A lone proline sits in a loop of the binding site on this bacterial phage tail protein, and the starting nanobody gathers aromatic side chains around it. The rest of the site runs along that loop and across neighbouring helices.

The target sequence is: MSKKPKTFKTLSLNTLPKVTAASLVEVVEVPEFGEGMTVNARPLTVEYHSLLGMYLAMMGVDANQNGGQPPKHAAAAYQAMNAALGSYDDDGNLVFGVTPDEAIVRVRSLPAQYGPAIRRISAVVTRLTGNNNPQRSVEEAEKN

The starting nanobody is: EVQLVESGGGLVQAGGSLRLSCVASGITFTNSLSAWYRQPPGNERDWVATILGDETTYADSVKGRFTVSRDNAKNTLYLQMNSLEPEDTATYYCWDIAEDIWGQGTLVTVSS

The predicted pose of the binder on its target:
Amino acid sequence: MSKKPKTFKTLSLNTLPKVTAASLVEVVEVPEFGEGMTVNARPLTVEYHSLLGMYLAMMGVDANQNGGQPPKHAAAAYQAMNAALGSYDDDGNLVFGVTPDEAIVRVRSLPAQYGPAIRRISAVVTRLTGNNNPQRSVEEAEKN
Amino acid sequence: EVQLVESGGGLVQAGGSLRLSCVASGITFTNSLSAWYRQPPGNERDWVATILGDETTYADSVKGRFTVSRDNAKNTLYLQMNSLEPEDTATYYCWDIAEDIWGQGTLVTVSS
Repeated sequence: MSKKPKTFKTLSLNTLPKVTAASLVEVVEVPEFGEGMTVNARPLTVEYHSLLGMYLAMMGVDANQNGGQPPKHAAAAYQAMNAALGSYDDDGNLVFGVTPDEAIVRVRSLPAQYGPAIRRISAVVTRLTGNNNPQRSVEEAEKN
Repeated sequence: EVQLVESGGGLVQAGGSLRLSCVASGITFTNSLSAWYRQPPGNERDWVATILGDETTYADSVKGRFTVSRDNAKNTLYLQMNSLEPEDTATYYCWDIAEDIWGQGTLVTVSS
């Protein structure tokens, strides 16, 4: 039996909640901030992912400026930005600031004892942002 | 534990092509920033290419000949190298920003 040809469906507002960040929320424990404390990790939005890329580019991660080494503190900056831009409270507001820029500054200014929490959040945000795969997309099939 | 493992290196004649792979465990490439570097024999390591999401950037010396891509299902980063020149002879390393880790490298030798 031959396989049927692939077809495409048109995205609509009615289907947006099924593809949005709300379906990918994960609770992360952050006891460094107090026993029983959590944040709601979400994938980075299109805007926040672009902001992350711009910040890292300004640090020179895409240039040969450090004798064949990545810029110093690039990993720490990556972790801080994911936590700042991907941590939400139960009301859907950023935990670490009122604006994205404020959240980034605050996370980067945290005492070192909070580092493990920031790395834990960052790992989850990175994974959630990467898990936004379209089901059976024609683009992925053509890449293979 | 977090690991990066490169493969696909070998001996190739000038003008030829190779595809390098970097398989990750313990981290996710899909939204991480990753890069390829190379170290020619007896020389310092040089940056080759960077990928973040769908955005790629390349060193001038490889632009138009090399392409970085990613397979999310296999958690694997690729470097497609075309029109290889003897000056591309090097050990190629992948690097990932999330844990600031490097692979062990894979040797590419381009003969004239």

That proline is the target's Pro70, met by the binder's Tyr37, Trp95 and Trp102. Numbering is sequential along each chain, with no antibody scheme applied. Every structure and binding outcome here is a computed prediction, not a measurement.

What does N31G/L33W/I97M do to the starting design? Predicted affinity is far lower. Originally, the binder's Asn31 hydrogen-bonds to target His49, while Leu33 in CDR1 and Ile97 in CDR3 both rest against target Leu56. The mutant has no reliable placement. The bulky tryptophan may crowd the interface, but the three mutations cannot be judged separately.

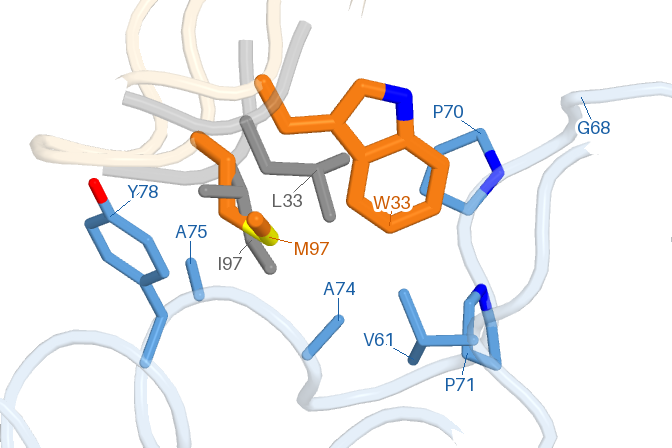
I97M and L33W near target Val61, Pro70 and Tyr78, with old side chains in gray, new ones in orange and target residues in blue. Dashes in these pictures mark polar contacts in a single prediction; a bond that most other predictions lack is treated as absent in the text.

How about N31F/I97L/D100T? This step is predicted to be strongly deleterious. Phenylalanine cannot reproduce Asn31's side-chain hydrogen bond, and the other mutations reshape residues that touch target Ala75. Either could matter, but the model is too uncertain to show new contacts.

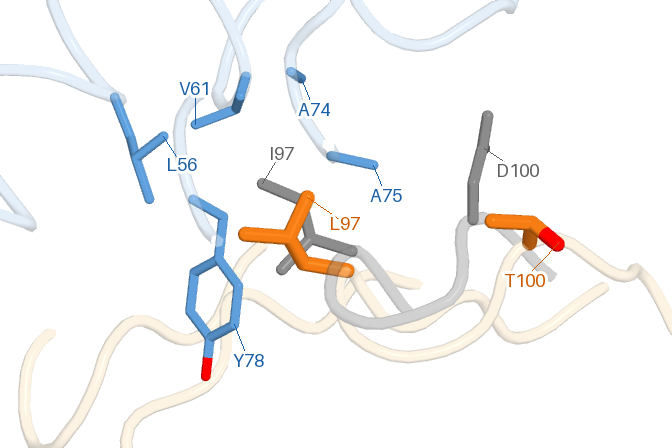
I97L and D100T laid onto the earlier pose, near target Ala74, Ala75 and Tyr78.

Can two threonines be trimmed, with T30S/T57A? The modelled interaction gets weaker. The binder's Thr30 touches target Gly130, and its Thr57 touches target Asp62. Smaller side chains may give up some of that packing, though no dependable pose confirms it.

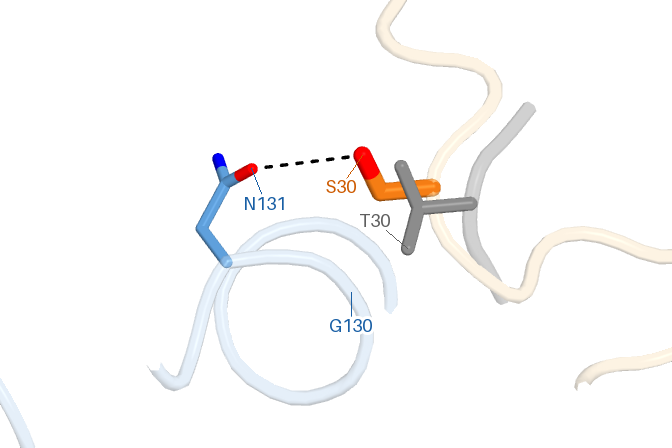
T30S beside target Gly130 and Asn131.

What happens with T50D/D100G? Predicted affinity falls sharply, and the binding geometry becomes uncertain. Thr50 in CDR2 hydrogen-bonds to the backbone of target Val61 and lies against target Asp62, so an aspartate here may bring like charges together. Glycine also removes the binder side chain that meets target Ala75.

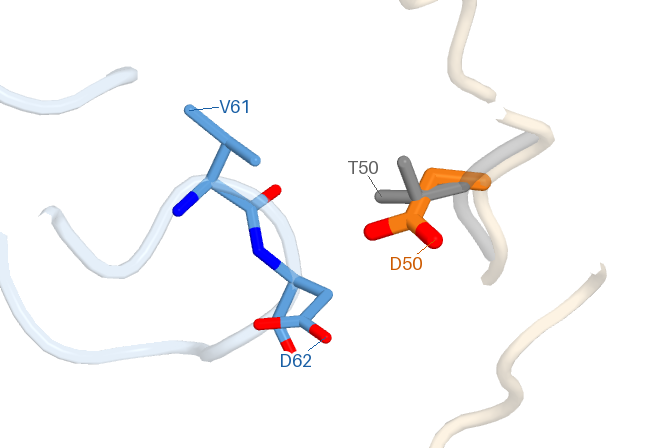
T50D laid onto the earlier pose, beside target Val61 and Asp62.

Where does N31Q/L33I/G53D lead? It is predicted to be deleterious. The binder's Gln31 reaches target His49 through a backbone hydrogen bond but lacks Asn31's packing against target Thr129 and Gly130. Ile33 keeps leucine's partners, and Asp53 only grazes His49, as glycine does. The binder's Trp47 also loses its backbone hydrogen bond to target Asn64, which may add to the cost.

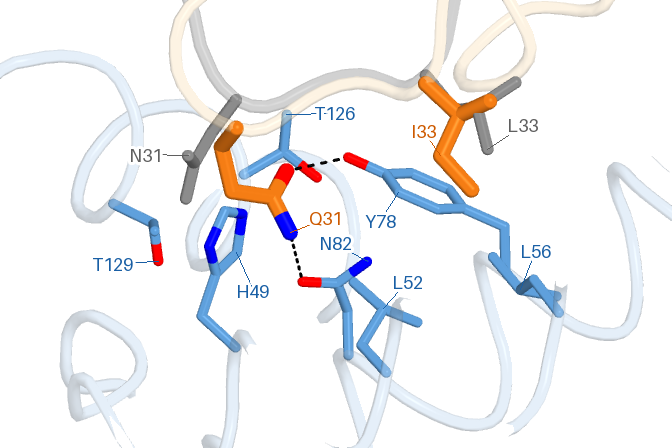
N31Q and L33I among target His49, Leu56, Tyr78 and Thr129.

What does L52W do on its own? Predicted affinity is higher. The leucine in CDR2 touches only target His49, whereas tryptophan extends to the target's Leu52 and Gly53. Glycine leaves an open patch on a helix, and a broad, flat ring probably covers it well. L52W is carried forward as the best design so far.

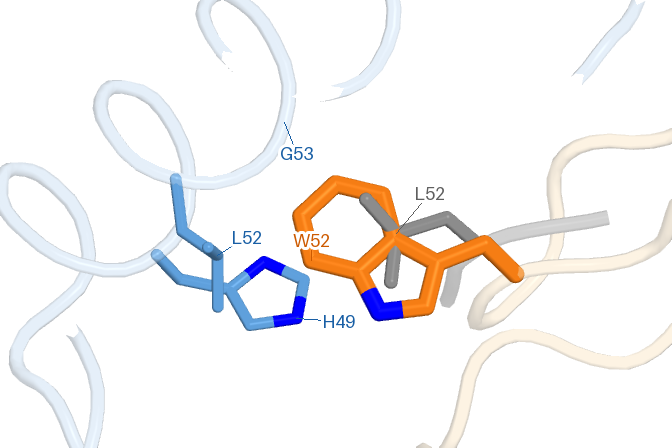
L52W with target His49, Leu52 and Gly53.

On that background, what is the effect of N31G/S32A/A98S? It is predicted to be neutral. The binder's Gly31 gives up the hydrogen bond to target His49, and position 32 stays at the fringe. In CDR3, Ser98 keeps alanine's backbone hydrogen bond to target Gln79 but loses the packing against target Tyr78. The mutations are not kept.

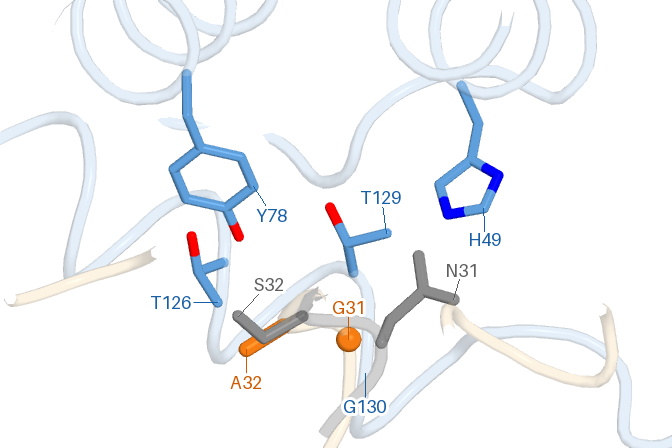
N31G and S32A near target His49, Tyr78, Thr126 and Gly130.

And N31G/S32A, without the third mutation? Predicted affinity again matches the best design so far, which stays in place. Both binder residues merely brush target Tyr78 and Thr126. Together, these steps suggest that Asn31's hydrogen bond is dispensable here and that A98S makes little difference.

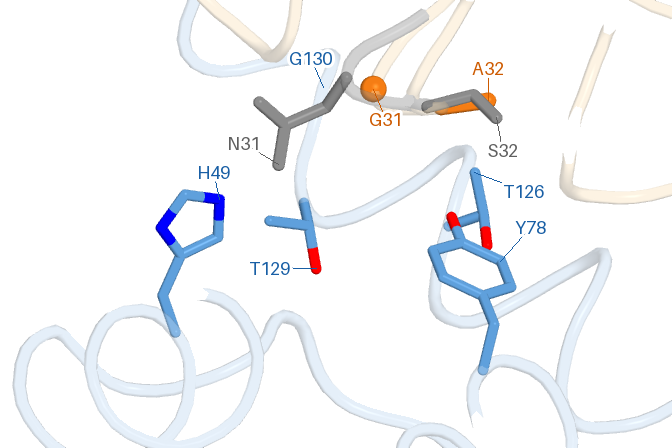
N31G and S32A with target His49, Tyr78, Thr126 and Thr129.

What if the combination is N31G/T57R/A98S? The modelled interaction gets stronger. The binder's Arg57 keeps threonine's contact with target Asp62 and adds a salt bridge to it. Gly31 and Ser98 behave as before, while the binder's Thr50 loses its hydrogen bond to target Val61. The charge pair is the likeliest source of the gain, although T57R is not tested alone. All three mutations are kept.

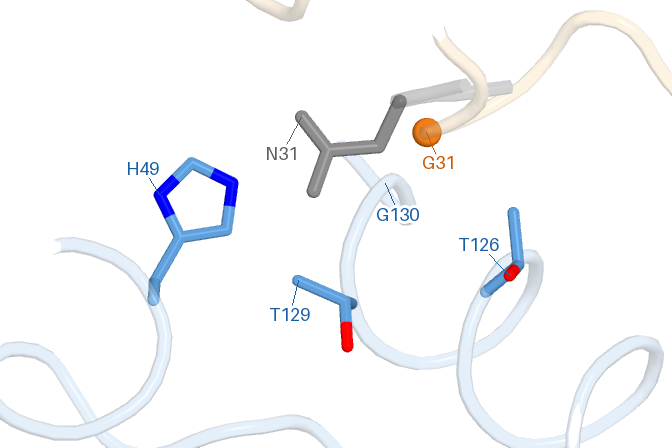
N31G near target His49, Thr126, Thr129 and Gly130.

How does F29L/W95M fare? The pair is predicted to be beneficial and joins the best design so far. Binder position 29 has no lasting target contact before or after, and Met95 rests on target Pro70 as tryptophan does. Elsewhere, the binder's Leu33 and Ser98 pick up packing against target Leu56 and Tyr78, respectively, and Ile97 trades target Ala74 and Tyr78 for Pro70. The smaller side chains may let the loops settle differently, but neither mutation can take sole credit.

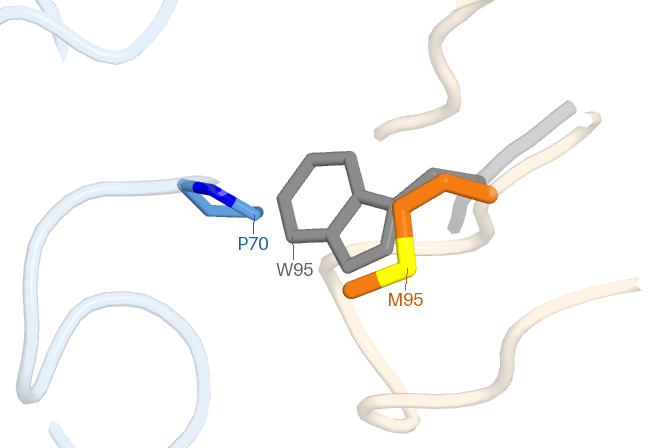
W95M beside target Pro70.

Does the single carbon removed by I97V matter? Predicted affinity is much lower. The binder's Ile97 now leans on target Pro70, and the valine mutant cannot be placed with confidence. Valine is also branched and hydrophobic, so reach is plausibly what counts.

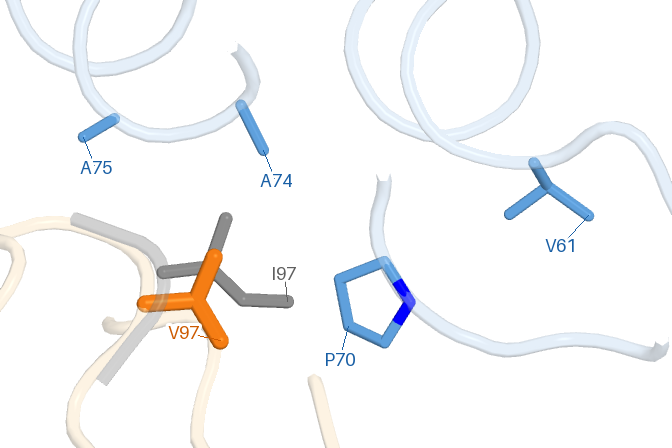
I97V among target Val61, Pro70, Ala74 and Ala75.

What about S98M, next door? The modelled interaction gets far weaker. The binder's Ser98 sits against target Tyr78, with a backbone hydrogen bond to target Gln79. Methionine yields no trustworthy pose, perhaps because so close an approach leaves no room for a long side chain.

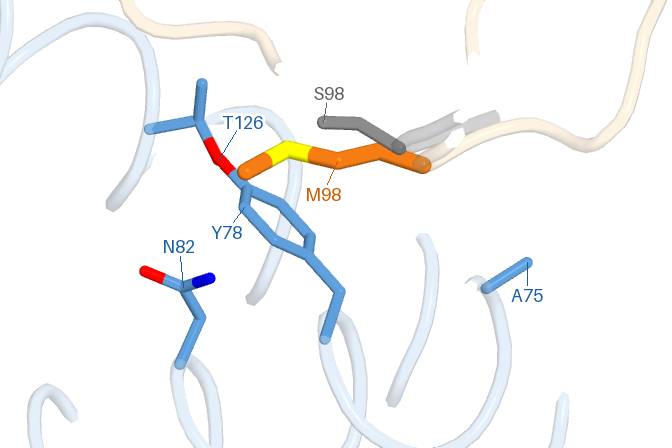
S98M laid onto the earlier pose, near target Ala75, Tyr78, Asn82 and Thr126.

Is a charged residue, S98E, any different? It too is predicted to be strongly deleterious, with no clear arrangement to replace serine's contacts. Alanine and serine are both accommodated at this binder position, while methionine and glutamate are not, which points to size more than polarity.

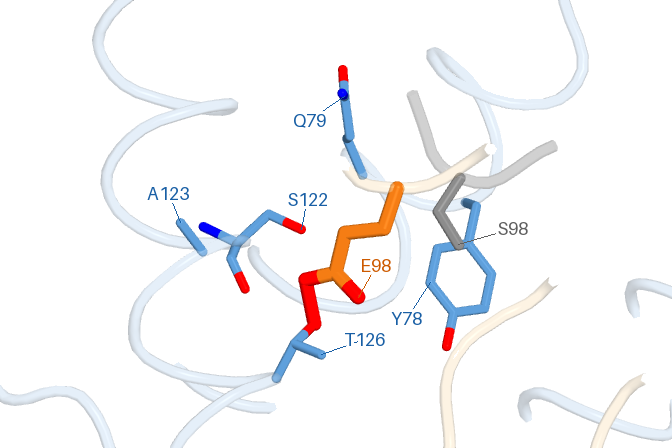
S98E near target Tyr78, Gln79, Ala123 and Thr126.

What comes of T30S/W52Y/R57A? Predicted affinity drops steeply, and the pose is unresolved. Alanine cannot form the salt bridge to target Asp62. Tyrosine offers less surface than the binder's Trp52, which by now also reaches target Leu56, and serine trims the side chain facing target Gly130. Any of these could contribute.

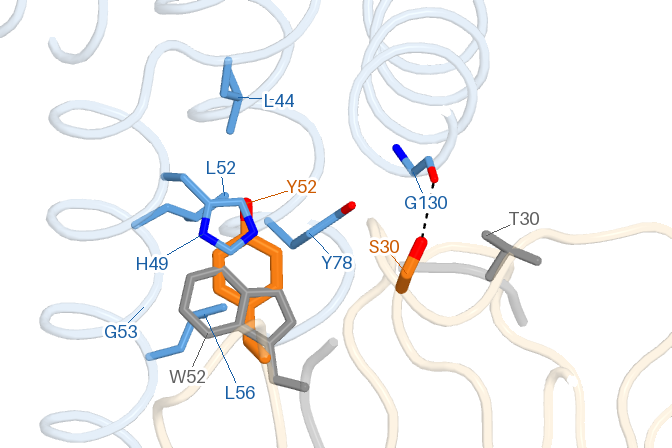
W52Y and T30S with target His49, Leu52, Gly53, Leu56 and Gly130.

How does R57G/S98M/D100T compare? The modelled interaction is much weaker, with no settled placement. The step removes the arginine paired with target Asp62 and alters the residue touching target Ala75. It also includes S98M, which is predicted to be very costly alone, so it says little about the other two.

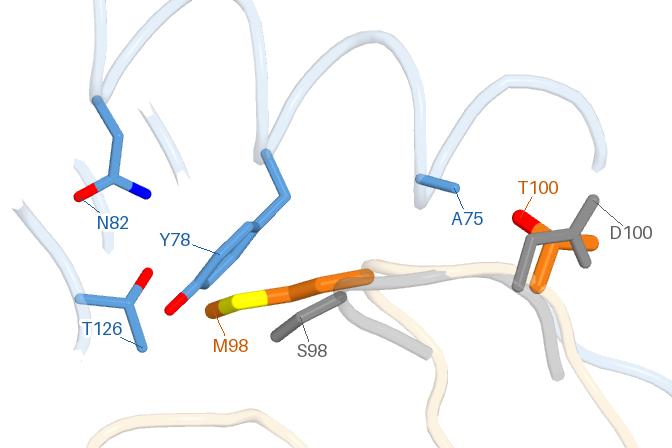
S98M and D100T laid onto the earlier pose, near target Ala75 and Tyr78.

What does T50S/E99T change? Predicted affinity stays about level, and the pair is not adopted. The binder's Ser50 hydrogen-bonds to target Asp62, which threonine only skims. Position 99 remains peripheral, and the binder's Asp100 loses contact with target Ala75. The gain and the loss may cancel.

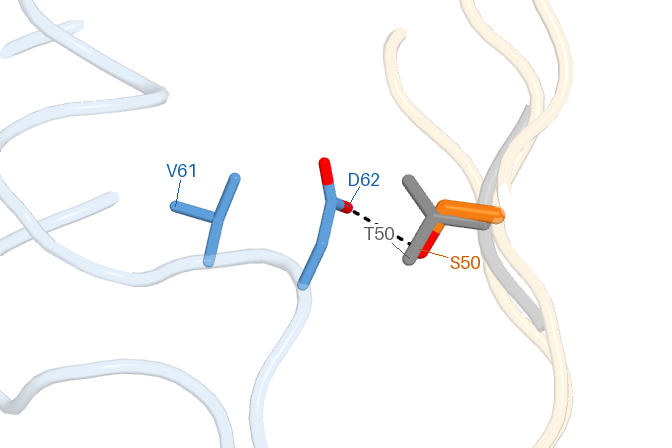
T50S beside target Val61 and Asp62.

The best design overall carries F29L/N31G/L52W/T57R/W95M/A98S. Its interface is modelled with confidence, and its predicted affinity is far higher than that of the starting nanobody.

Its sequence is: EVQLVESGGGLVQAGGSLRLSCVASGITLTGSLSAWYRQPPGNERDWVATIWGDETRYADSVKGRFTVSRDNAKNTLYLQMNSLEPEDTATYYCMDISEDIWGQGTLVTVSS

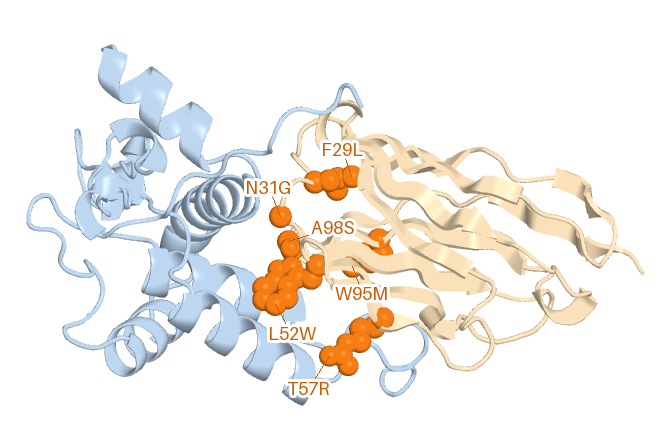
The whole final complex, with the target in pale blue, the binder in pale orange and side chains that differ from the start as orange spheres.

Against this target, the predictions favor a CDR2 with a broad aromatic ring at position 52, covering the target helix from His49 to Leu56, and probably a positive charge at 57, opposite target Asp62. In CDR3, they favor hydrophobic packing around target Pro70, with isoleucine at 97 and methionine at 95, the latter tested only alongside Leu29. Position 98 is best kept small, close to target Tyr78 and Gln79. The binder's framework residues Tyr37, Arg45, Trp47 and Trp102 line the target loop from Asp62 to Pro70, though no step tests them.

The predictions tolerate glycine at binder position 31 and serine at 50, at least in some combinations. They argue most clearly against shortening Ile97 to valine or placing a long side chain at 98. More tentatively, since these changes come bundled with others, they disfavor removing Arg57, adding bulk at 33 or putting a negative charge at 50, beside the target's Asp62.